A minibinder for ribosomal protein S30, one swap at a time

The starting design is a helical minibinder of 63 residues, set against the 30S ribosomal protein S30 from Cellvibrionaceae.

Starting design: DELYNMLLKSFEEDLKKNEKEALYSIFFFADNSKESRELAKKIAKEKLGLSDEEFDKALKEFQ

Target: MRSPNAIVYRDIDASQALNHTIHRKLDKLNRFCDQINSSRVVLGTPHQHSNKGKLFRAQIELGIKGQPVILHQDNASLHIAVRDLFKAAERKLKEVSGKRADHGHEKPQLDLGEDLH

This is the structural model for those sequences.
């Protein structure tokens, strides 16, 4: 049995307040789209070496009816990355559930298969 | 209130590390509900001196 909702912190400190907010955001997504079977949020740093400042990565993996949606956002602020992540997820789910074959049905062009290592 | 105490502790820990990130954390929390917003606003006023107007404006820009 897999965990339907999980928040993973990699190389950063966990925050109870952030967990609380992420769970509420996930609950909102679930009410928005009833086809979500599982969700996982991974918070950490990009595994790339390249930036000079601190960057945080927030990634969400949504198990939706045989077609996973994977999105990420990077930002110098972890909370901004998470905010932007859920904004993108909500927009993406509106496309999937509301406009099937319209001009806005673009496949997730997002970095499917980004290595989380 | 357990929620308030959790938020306050988290905010104070964040504030020791990065004031801007602490503000973003509390804004993100404020977006959960009307009650969460009032708690976040209270903490921002008490700990950073933000007026209600400053908080609401900053929250709107965060959202």
């Amino acid at each position: 049995m897999r965990s339907p909702n999980a928040i993973v912190y990699r190389d950063i400190d966990a925050s109870q307040a952030l967990n609380h907010t992420i769970h509420r955001k996930l609950d909102k997504l679930n009410r928005f789209c009833d086809q979500i079977n599982s969700s996982r949020v991974v918070l950490g740093t990009p595994h790339q070496h390249s930036n000079k400042g601190k960057l945080f990565r927030a990634q969400i993996e949504l198990g939706i009816k045989g077609q996973p949606v994977i999105l990420h956002q990077d930002n110098a602020s972890l909370h901004i990355a998470v905010r932007d992540l859920f904004k993108a997820a909500e927009r993406k789910l509106k496309e999937v559930s509301g406009k099937r074959a319209d001009h806005g049905h673009e496949k997730p062009q997002l970095d499917l298969g980004e290595d989380l290592h | 209130d357990e929620l308030y105490n959790m938020l306050l502790k988290s905010f104070e820990e964040d504030l020791k590390k990065n004031e801007k990130e602490a503000l973003y954390s509390i804004f993100f929390f404020a977006d959960n509900s009307k009650e969460s917003r009032e708690l976040a606003k209270k903490i921002a006023k008490e700990k950073l001196g933000l007026s209600d107007e400053e908080f609401d404006k900053a929250l709107k820009e965060f959202q």

The binder's first helix lies along target Q16 and H20. Its second spans two helical stretches of the target, one bearing T21 and K25, the other H79 and R83, and its fourth meets target I80 and R83. The structures and all effects on binding come from computation, so take them as plausible estimates, with nothing measured. Each mutant is made from the running best, which at first is the starting design.

1. Binder M6, in the first helix, rests against target Q16 and H20. What does M6N do? Result: Predicted affinity falls sharply, and the mutant cannot be placed reliably on the target. Asparagine is shorter and more polar, and probably cannot cover the surface that methionine does.

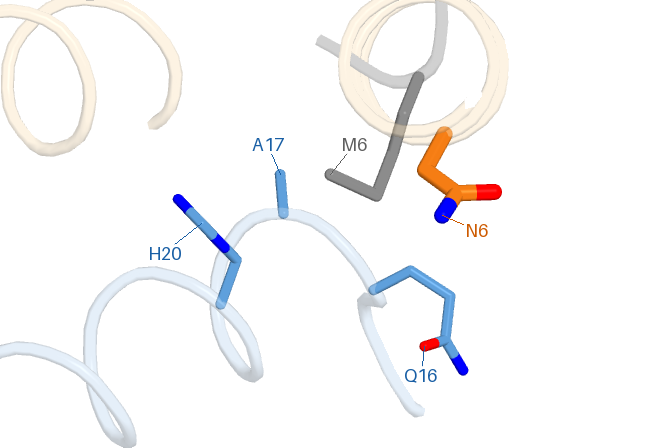
M6N with the old side chain in gray, the new one in orange, and target Q16, A17 and H20 in blue. Dashes in these pictures mark polar contacts in a single prediction; some don't hold up in repeat predictions, and the text doesn't count them.

2. Binder D31, in the second helix, forms a salt bridge with target K25. How does D31F fare? Result: The predicted effect is negative, and the binding arrangement becomes uncertain. Phenylalanine has no charge to pair with the lysine, which may account for the loss.

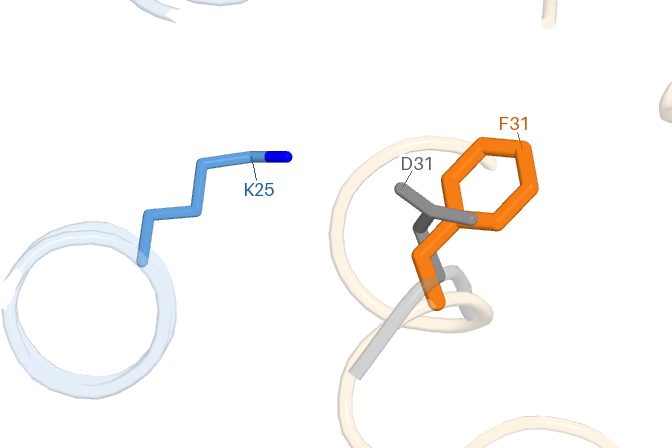
D31F beside target K25.

3. Binder S25, in the second helix, touches target H79 and hydrogen-bonds to it. What follows from S25A? Result: The modelled interface improves greatly, and this mutant becomes the running best. Alanine still touches H79, without the hydrogen bond. Two other bonds also go, from binder S10 to target S15 and a backbone bond between binder N32 and target R24. A tiny, nonpolar, helix-favoring residue may fit well enough here to outweigh those losses.

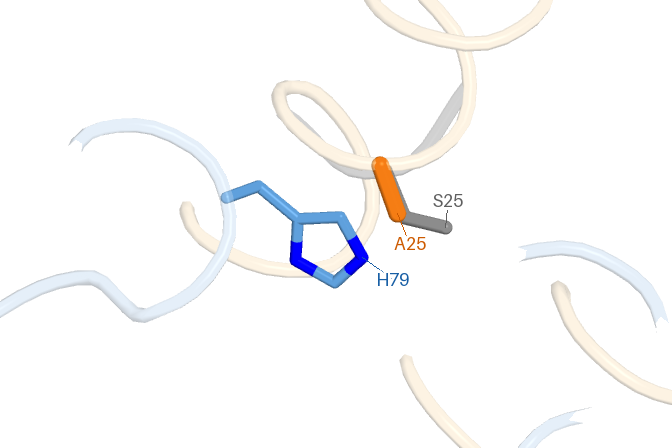
S25A next to target H79.

4. Binder F11, in the first helix, makes no lasting contact with the target. Does F11S matter? Result: The swap is predicted to diminish binding severely, and no dependable pose emerges. Target contacts do not explain this; the ring may help hold the binder's own helices together.

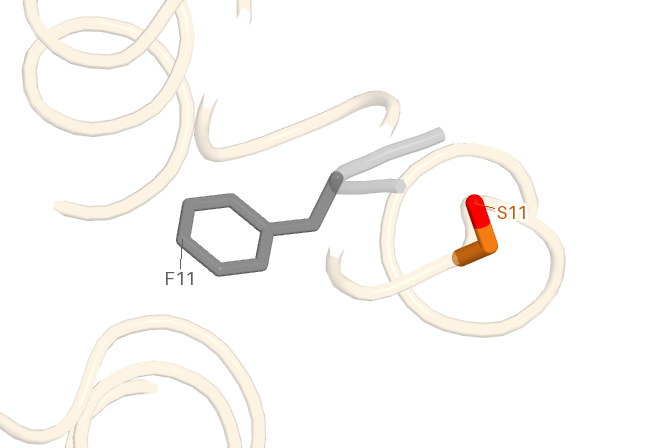
F11S overlaid on the earlier design's pose, with no target residue near enough to draw.

5. Binder E21, in the second helix, lies against target S77 and H79, hydrogen-bonding to both and to the backbone of L78 and H79. What happens with E21N? Result: Predicted affinity falls steeply. Asparagine only grazes those three residues, and binder F62 loses contact with target I80. Backbone amides at the start of a helix welcome a negative charge, and a shorter, neutral side chain is probably a poor partner for them.

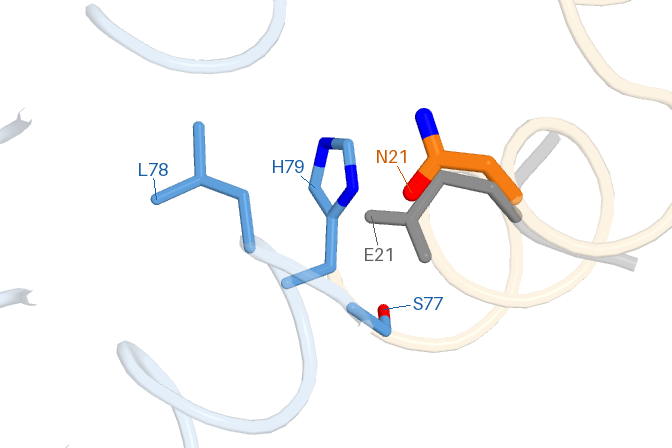
E21N with target S77, L78 and H79.

6. Binder F28, in the second helix, nestles among target L18, T21, K25, V82 and R83. Where does F28Q lead? Result: Predicted affinity is about unchanged, and the running best keeps F28. Glutamine touches target T21, K25, H79 and V82, and hydrogen-bonds to H79 and the backbone of H79 and R83. Binder F29 gains contact with target A17 and binder N32 regains its backbone bond with target R24, while binder E21 loses a bond to target H79 and binder D31 loses its salt bridge. Gains and losses seem to cancel.

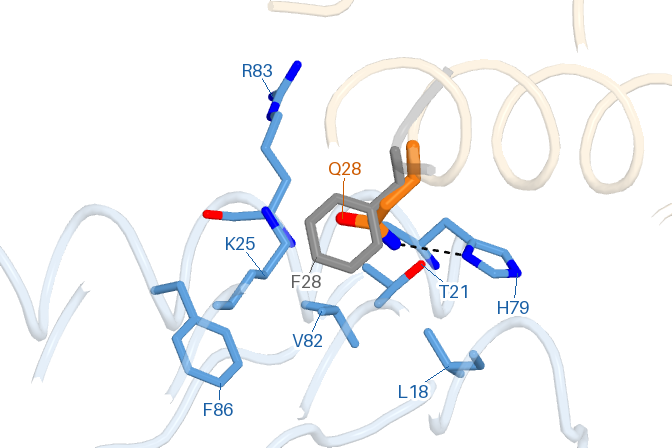
F28Q among target L18, T21, K25, H79, V82, R83 and F86.

7. Binder E21 bonds to target S77 and H79 and to the backbone of L78 and H79. What of E21Q, which keeps the length and removes the charge? Result: The predicted effect is strongly negative. Glutamine retains only the contact and hydrogen bond with S77. Length alone appears insufficient, presumably because the full network needs a carboxylate's charge and its two accepting oxygens.

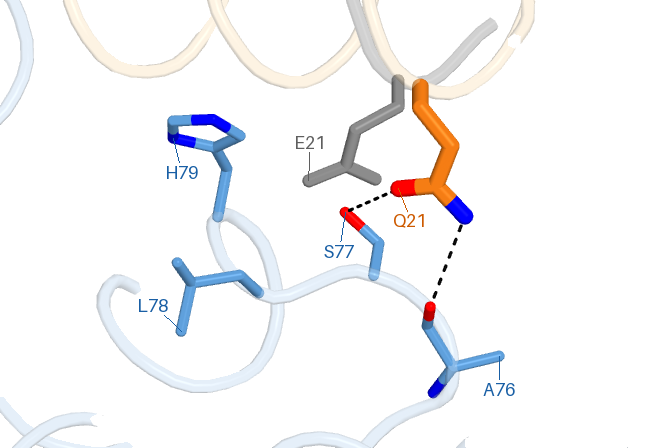
E21Q alongside target A76, S77, L78 and H79.

8. Binder F29, in the second helix, leans on target H20. How does F29L compare? Result: The modelled interface deteriorates badly, leaving the binder's placement in doubt. Leucine is also hydrophobic, so the size or flat face of the ring likely matters, either against the histidine or within the binder.

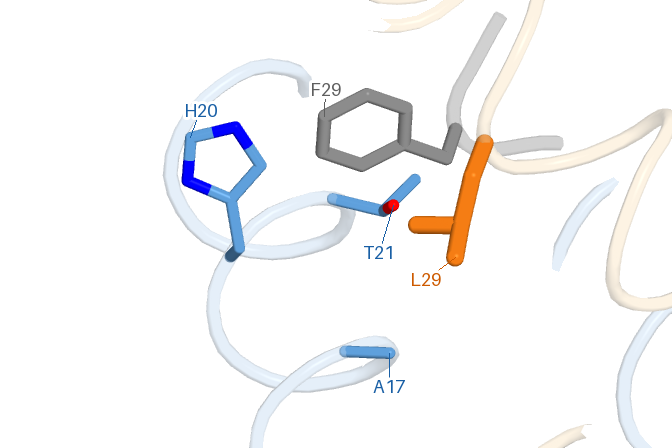
F29L near target A17, H20 and T21.

9. Binder A25 sits against target H79. What does A25Y bring? Result: Predicted affinity falls a long way, and the mutant finds no convincing seat on the target. Tyrosine is probably too bulky for a spot where the two proteins approach so closely.

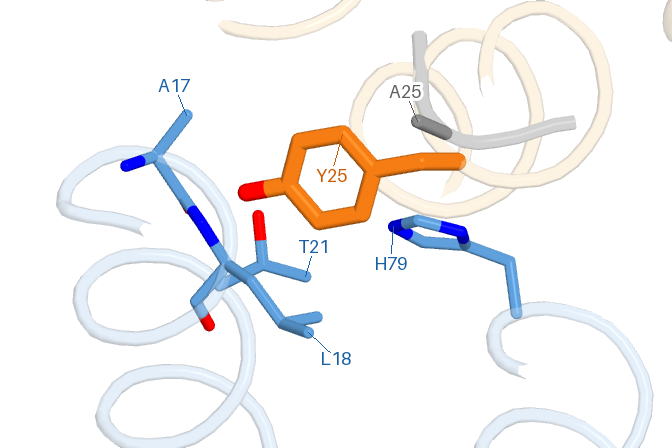
A25Y overlaid on the earlier design's pose, with target A17, L18, T21 and H79.

10. Binder A25 meets target H79 with a single methyl group. How does A25V, two carbons larger, fare? Result: It is predicted to diminish binding greatly. Valine still touches H79, and binder N32 recovers its backbone bond with target R24, but binder E21 loses its bonds to the backbone of target L78 and H79. Even this much added bulk seems to push the glutamate out of position.

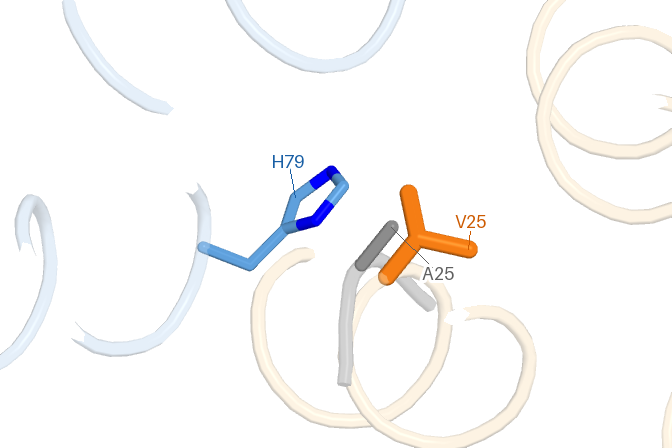
A25V beside target H79.

11. Binder Y24, in the second helix, covers target S77 and I80. What is the effect of Y24E? Result: The modelled interface deteriorates sharply. The new glutamate hydrogen-bonds to S77 but leaves I80, while binder E21 loses its hold on target S77 and the L78 backbone. Binder F28 picks up a contact with target H79. The swap likely costs both nonpolar packing and good positioning of E21, with which the second acid may compete.

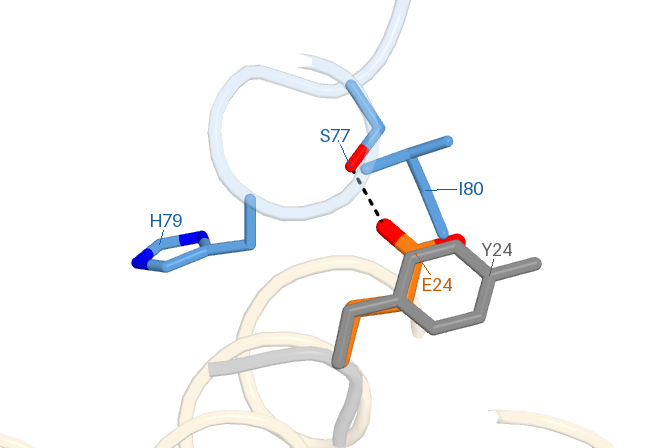
Y24E with target S77, H79 and I80.

12. Binder D31 pairs with the charge of target K25. Does D31E, one methylene longer, make a difference? Result: The predicted effect is large and negative. The salt bridge persists, and binder N32 even regains its backbone bond with target R24. The contacts leave this result unexplained, though it warns that keeping a charge pair does not make a swap harmless.

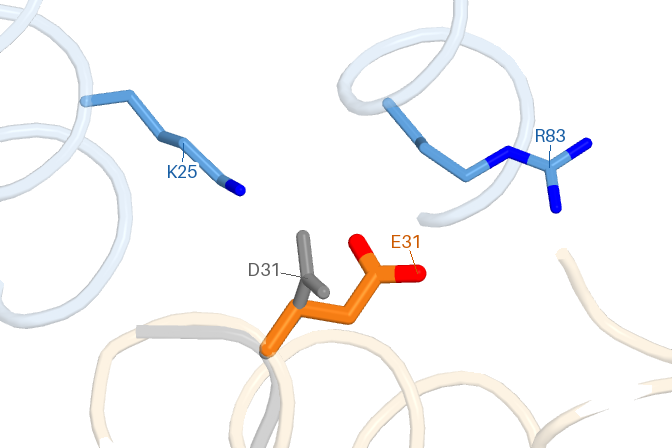
D31E near target K25 and R83.

13. Binder E21 reaches target S77, H79 and the backbone of L78 and H79. What about E21D, which keeps the charge on a shorter side chain? Result: Predicted affinity falls heavily. Aspartate still hydrogen-bonds to S77 and H79, but the backbone bonds and the packing are gone. Read alongside E21Q, this suggests that the position needs both reach and charge.

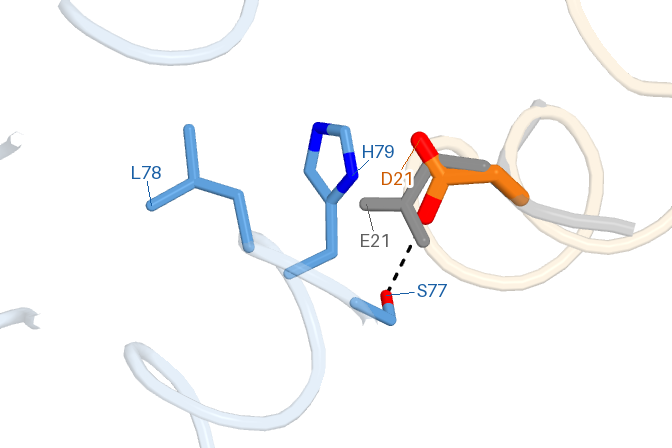
E21D next to target S77, L78 and H79.

14. Binder L7, in the first helix, only brushes target A17. What comes of L7I? Result: The swap is predicted to boost binding, and it joins S25A in the running best. Isoleucine settles against A17, while binder N32 loses its packing against target T21. Branching closer to the backbone probably puts nonpolar surface where the small alanine can meet it.

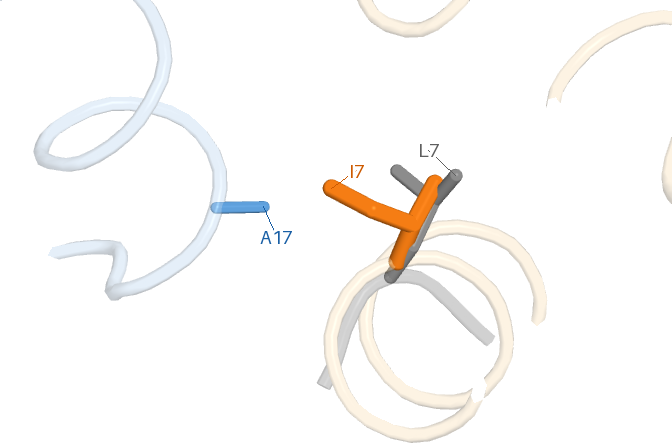
L7I beside target A17.

15. Binder S36, in the third helix, makes only glancing contact with target R24. How does S36Y turn out? Result: Predicted affinity falls. Tyrosine lies against target H20 and R24 and hydrogen-bonds to H20. However, binder I7 parts from target A17, binder F29 parts from target H20, and binder N32 loses a hydrogen bond to target K25. The new ring appears to displace contacts worth more than those it adds.

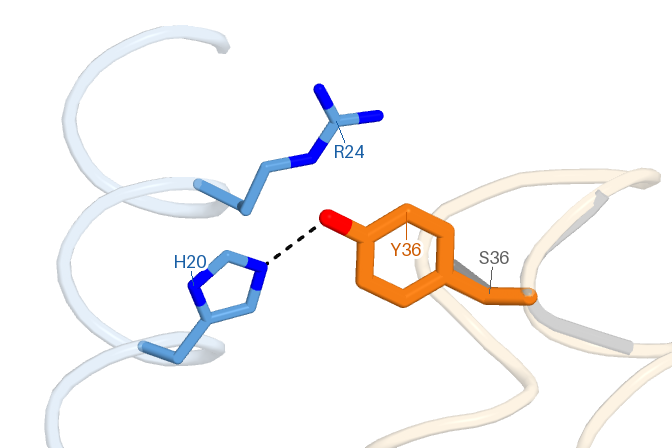
S36Y with target H20 and R24.

16. Binder A40, in the third helix, has no consistent contact with the target. What does A40G change? Result: The predicted effect is strongly negative, with no trustworthy placement of the binder. Interface contacts offer no explanation. Glycine tends to destabilize helices, so the swap may loosen the fold behind the binding face.

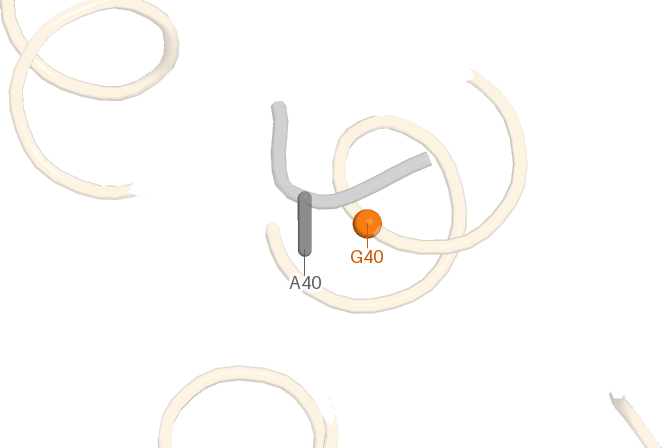
A40G, with no target residue close enough to show.

17. Binder A25 touches only H79 on the target. What happens with A25L? Result: The modelled interface deteriorates greatly. Leucine reaches target A17 and L18 as well as H79, and binder Y24 also comes against that histidine. Yet, as with valine, binder E21 loses its bonds to the backbone of target L78 and H79. The extra packing probably comes at the price of wedging the glutamate away.

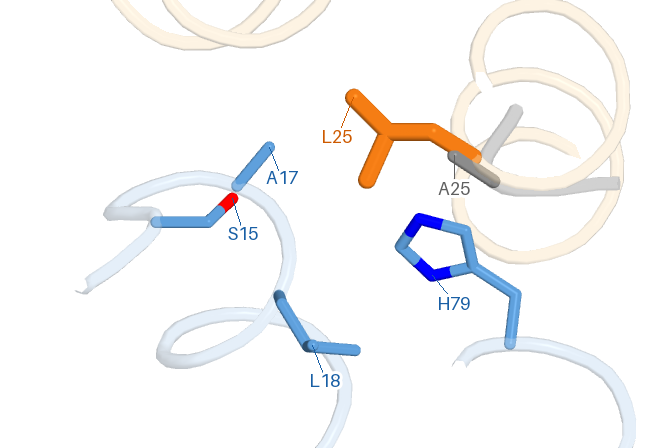
A25L among target S15, A17, L18 and H79.

18. Binder N32, in the second helix, rests on target R24 and hydrogen-bonds to target K25. Where does N32W leave the design? Result: This swap is predicted to diminish binding drastically, and the complex has no well-defined arrangement. Tryptophan may be too large for the site, and it lacks the amide oxygen that can accept a bond from lysine.

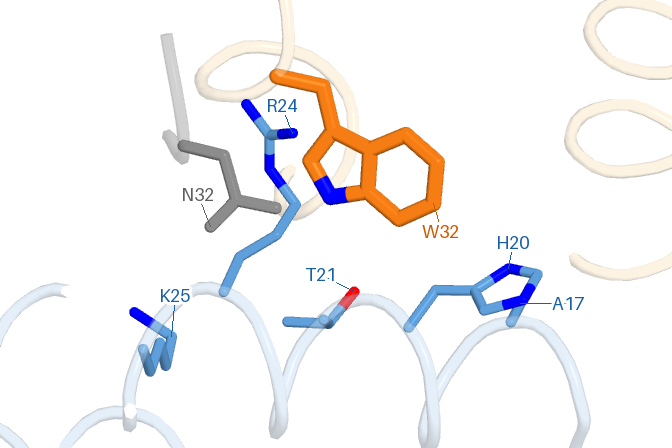
N32W with target A17, H20, T21, R24 and K25.

19. Binder E21 holds target S77, L78 and H79 through hydrogen bonds. How does E21V fare? Result: Predicted affinity falls far below that of the running best, and no reliable pose is found. Valine's side chain is short, uncharged and unable to hydrogen-bond, so it presumably lacks everything that suits glutamate to this site.

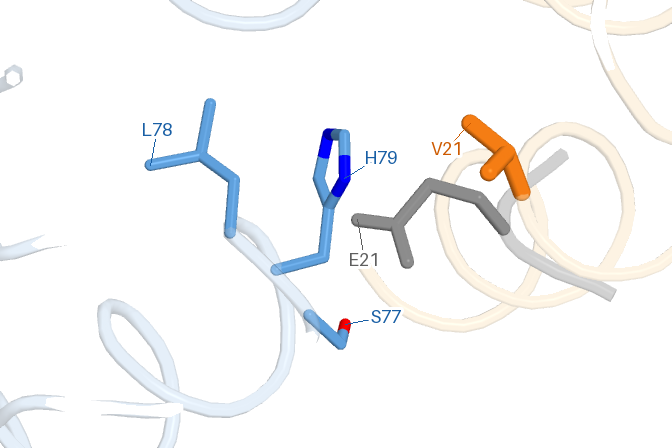
E21V overlaid on the earlier design's pose, with target S77, L78 and H79.

The best design overall is S25A/L7I. Its predicted binding is far better than that of the starting design, and its interface is modelled with confidence.

Final design: DELYNMILKSFEEDLKKNEKEALYAIFFFADNSKESRELAKKIAKEKLGLSDEEFDKALKEFQ

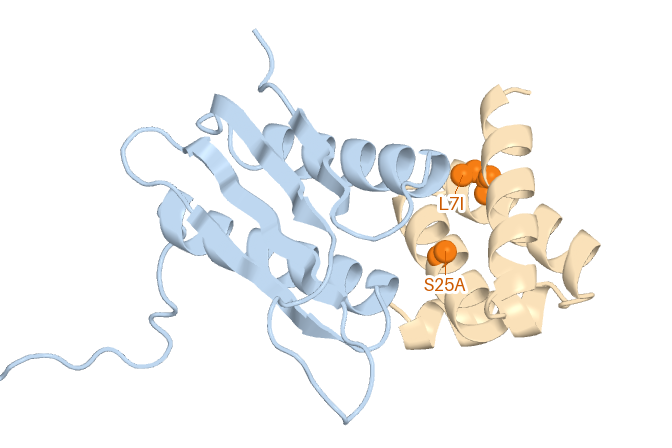
The whole final complex, with the target in pale blue, the binder in pale orange and the side chains that differ from the start as orange spheres.

What does this target want from a binder? The predictions favor a closely seated second helix, with glutamate at binder position 21 to reach target S77, H79 and the backbone of L78 and H79. One turn along, at binder position 25, they favor alanine: serine does much less well, as do the larger valine, leucine and tyrosine.

Around that pair, they favor aromatic rings at binder Y24, against target S77 and I80, and at binder F29, against target H20. Binder F28 bridges both target helices, although glutamine serves about equally there. Near target R24 and K25, the short polar side chains of binder D31 and N32 are preferred. The first helix supplies nonpolar packing, with binder M6 on target Q16, A17 and H20 and binder I7 on target A17. Binder L3 and F62 also touch the target but were not varied.

The predictions argue against shortening or neutralizing binder E21, adding bulk at binder positions 25, 31, 32 or 36, and trimming binder F11 or A40, which may support the fold. Above all, they favor a snug fit that preserves the glutamate's hydrogen bonds over added contacts that disturb them.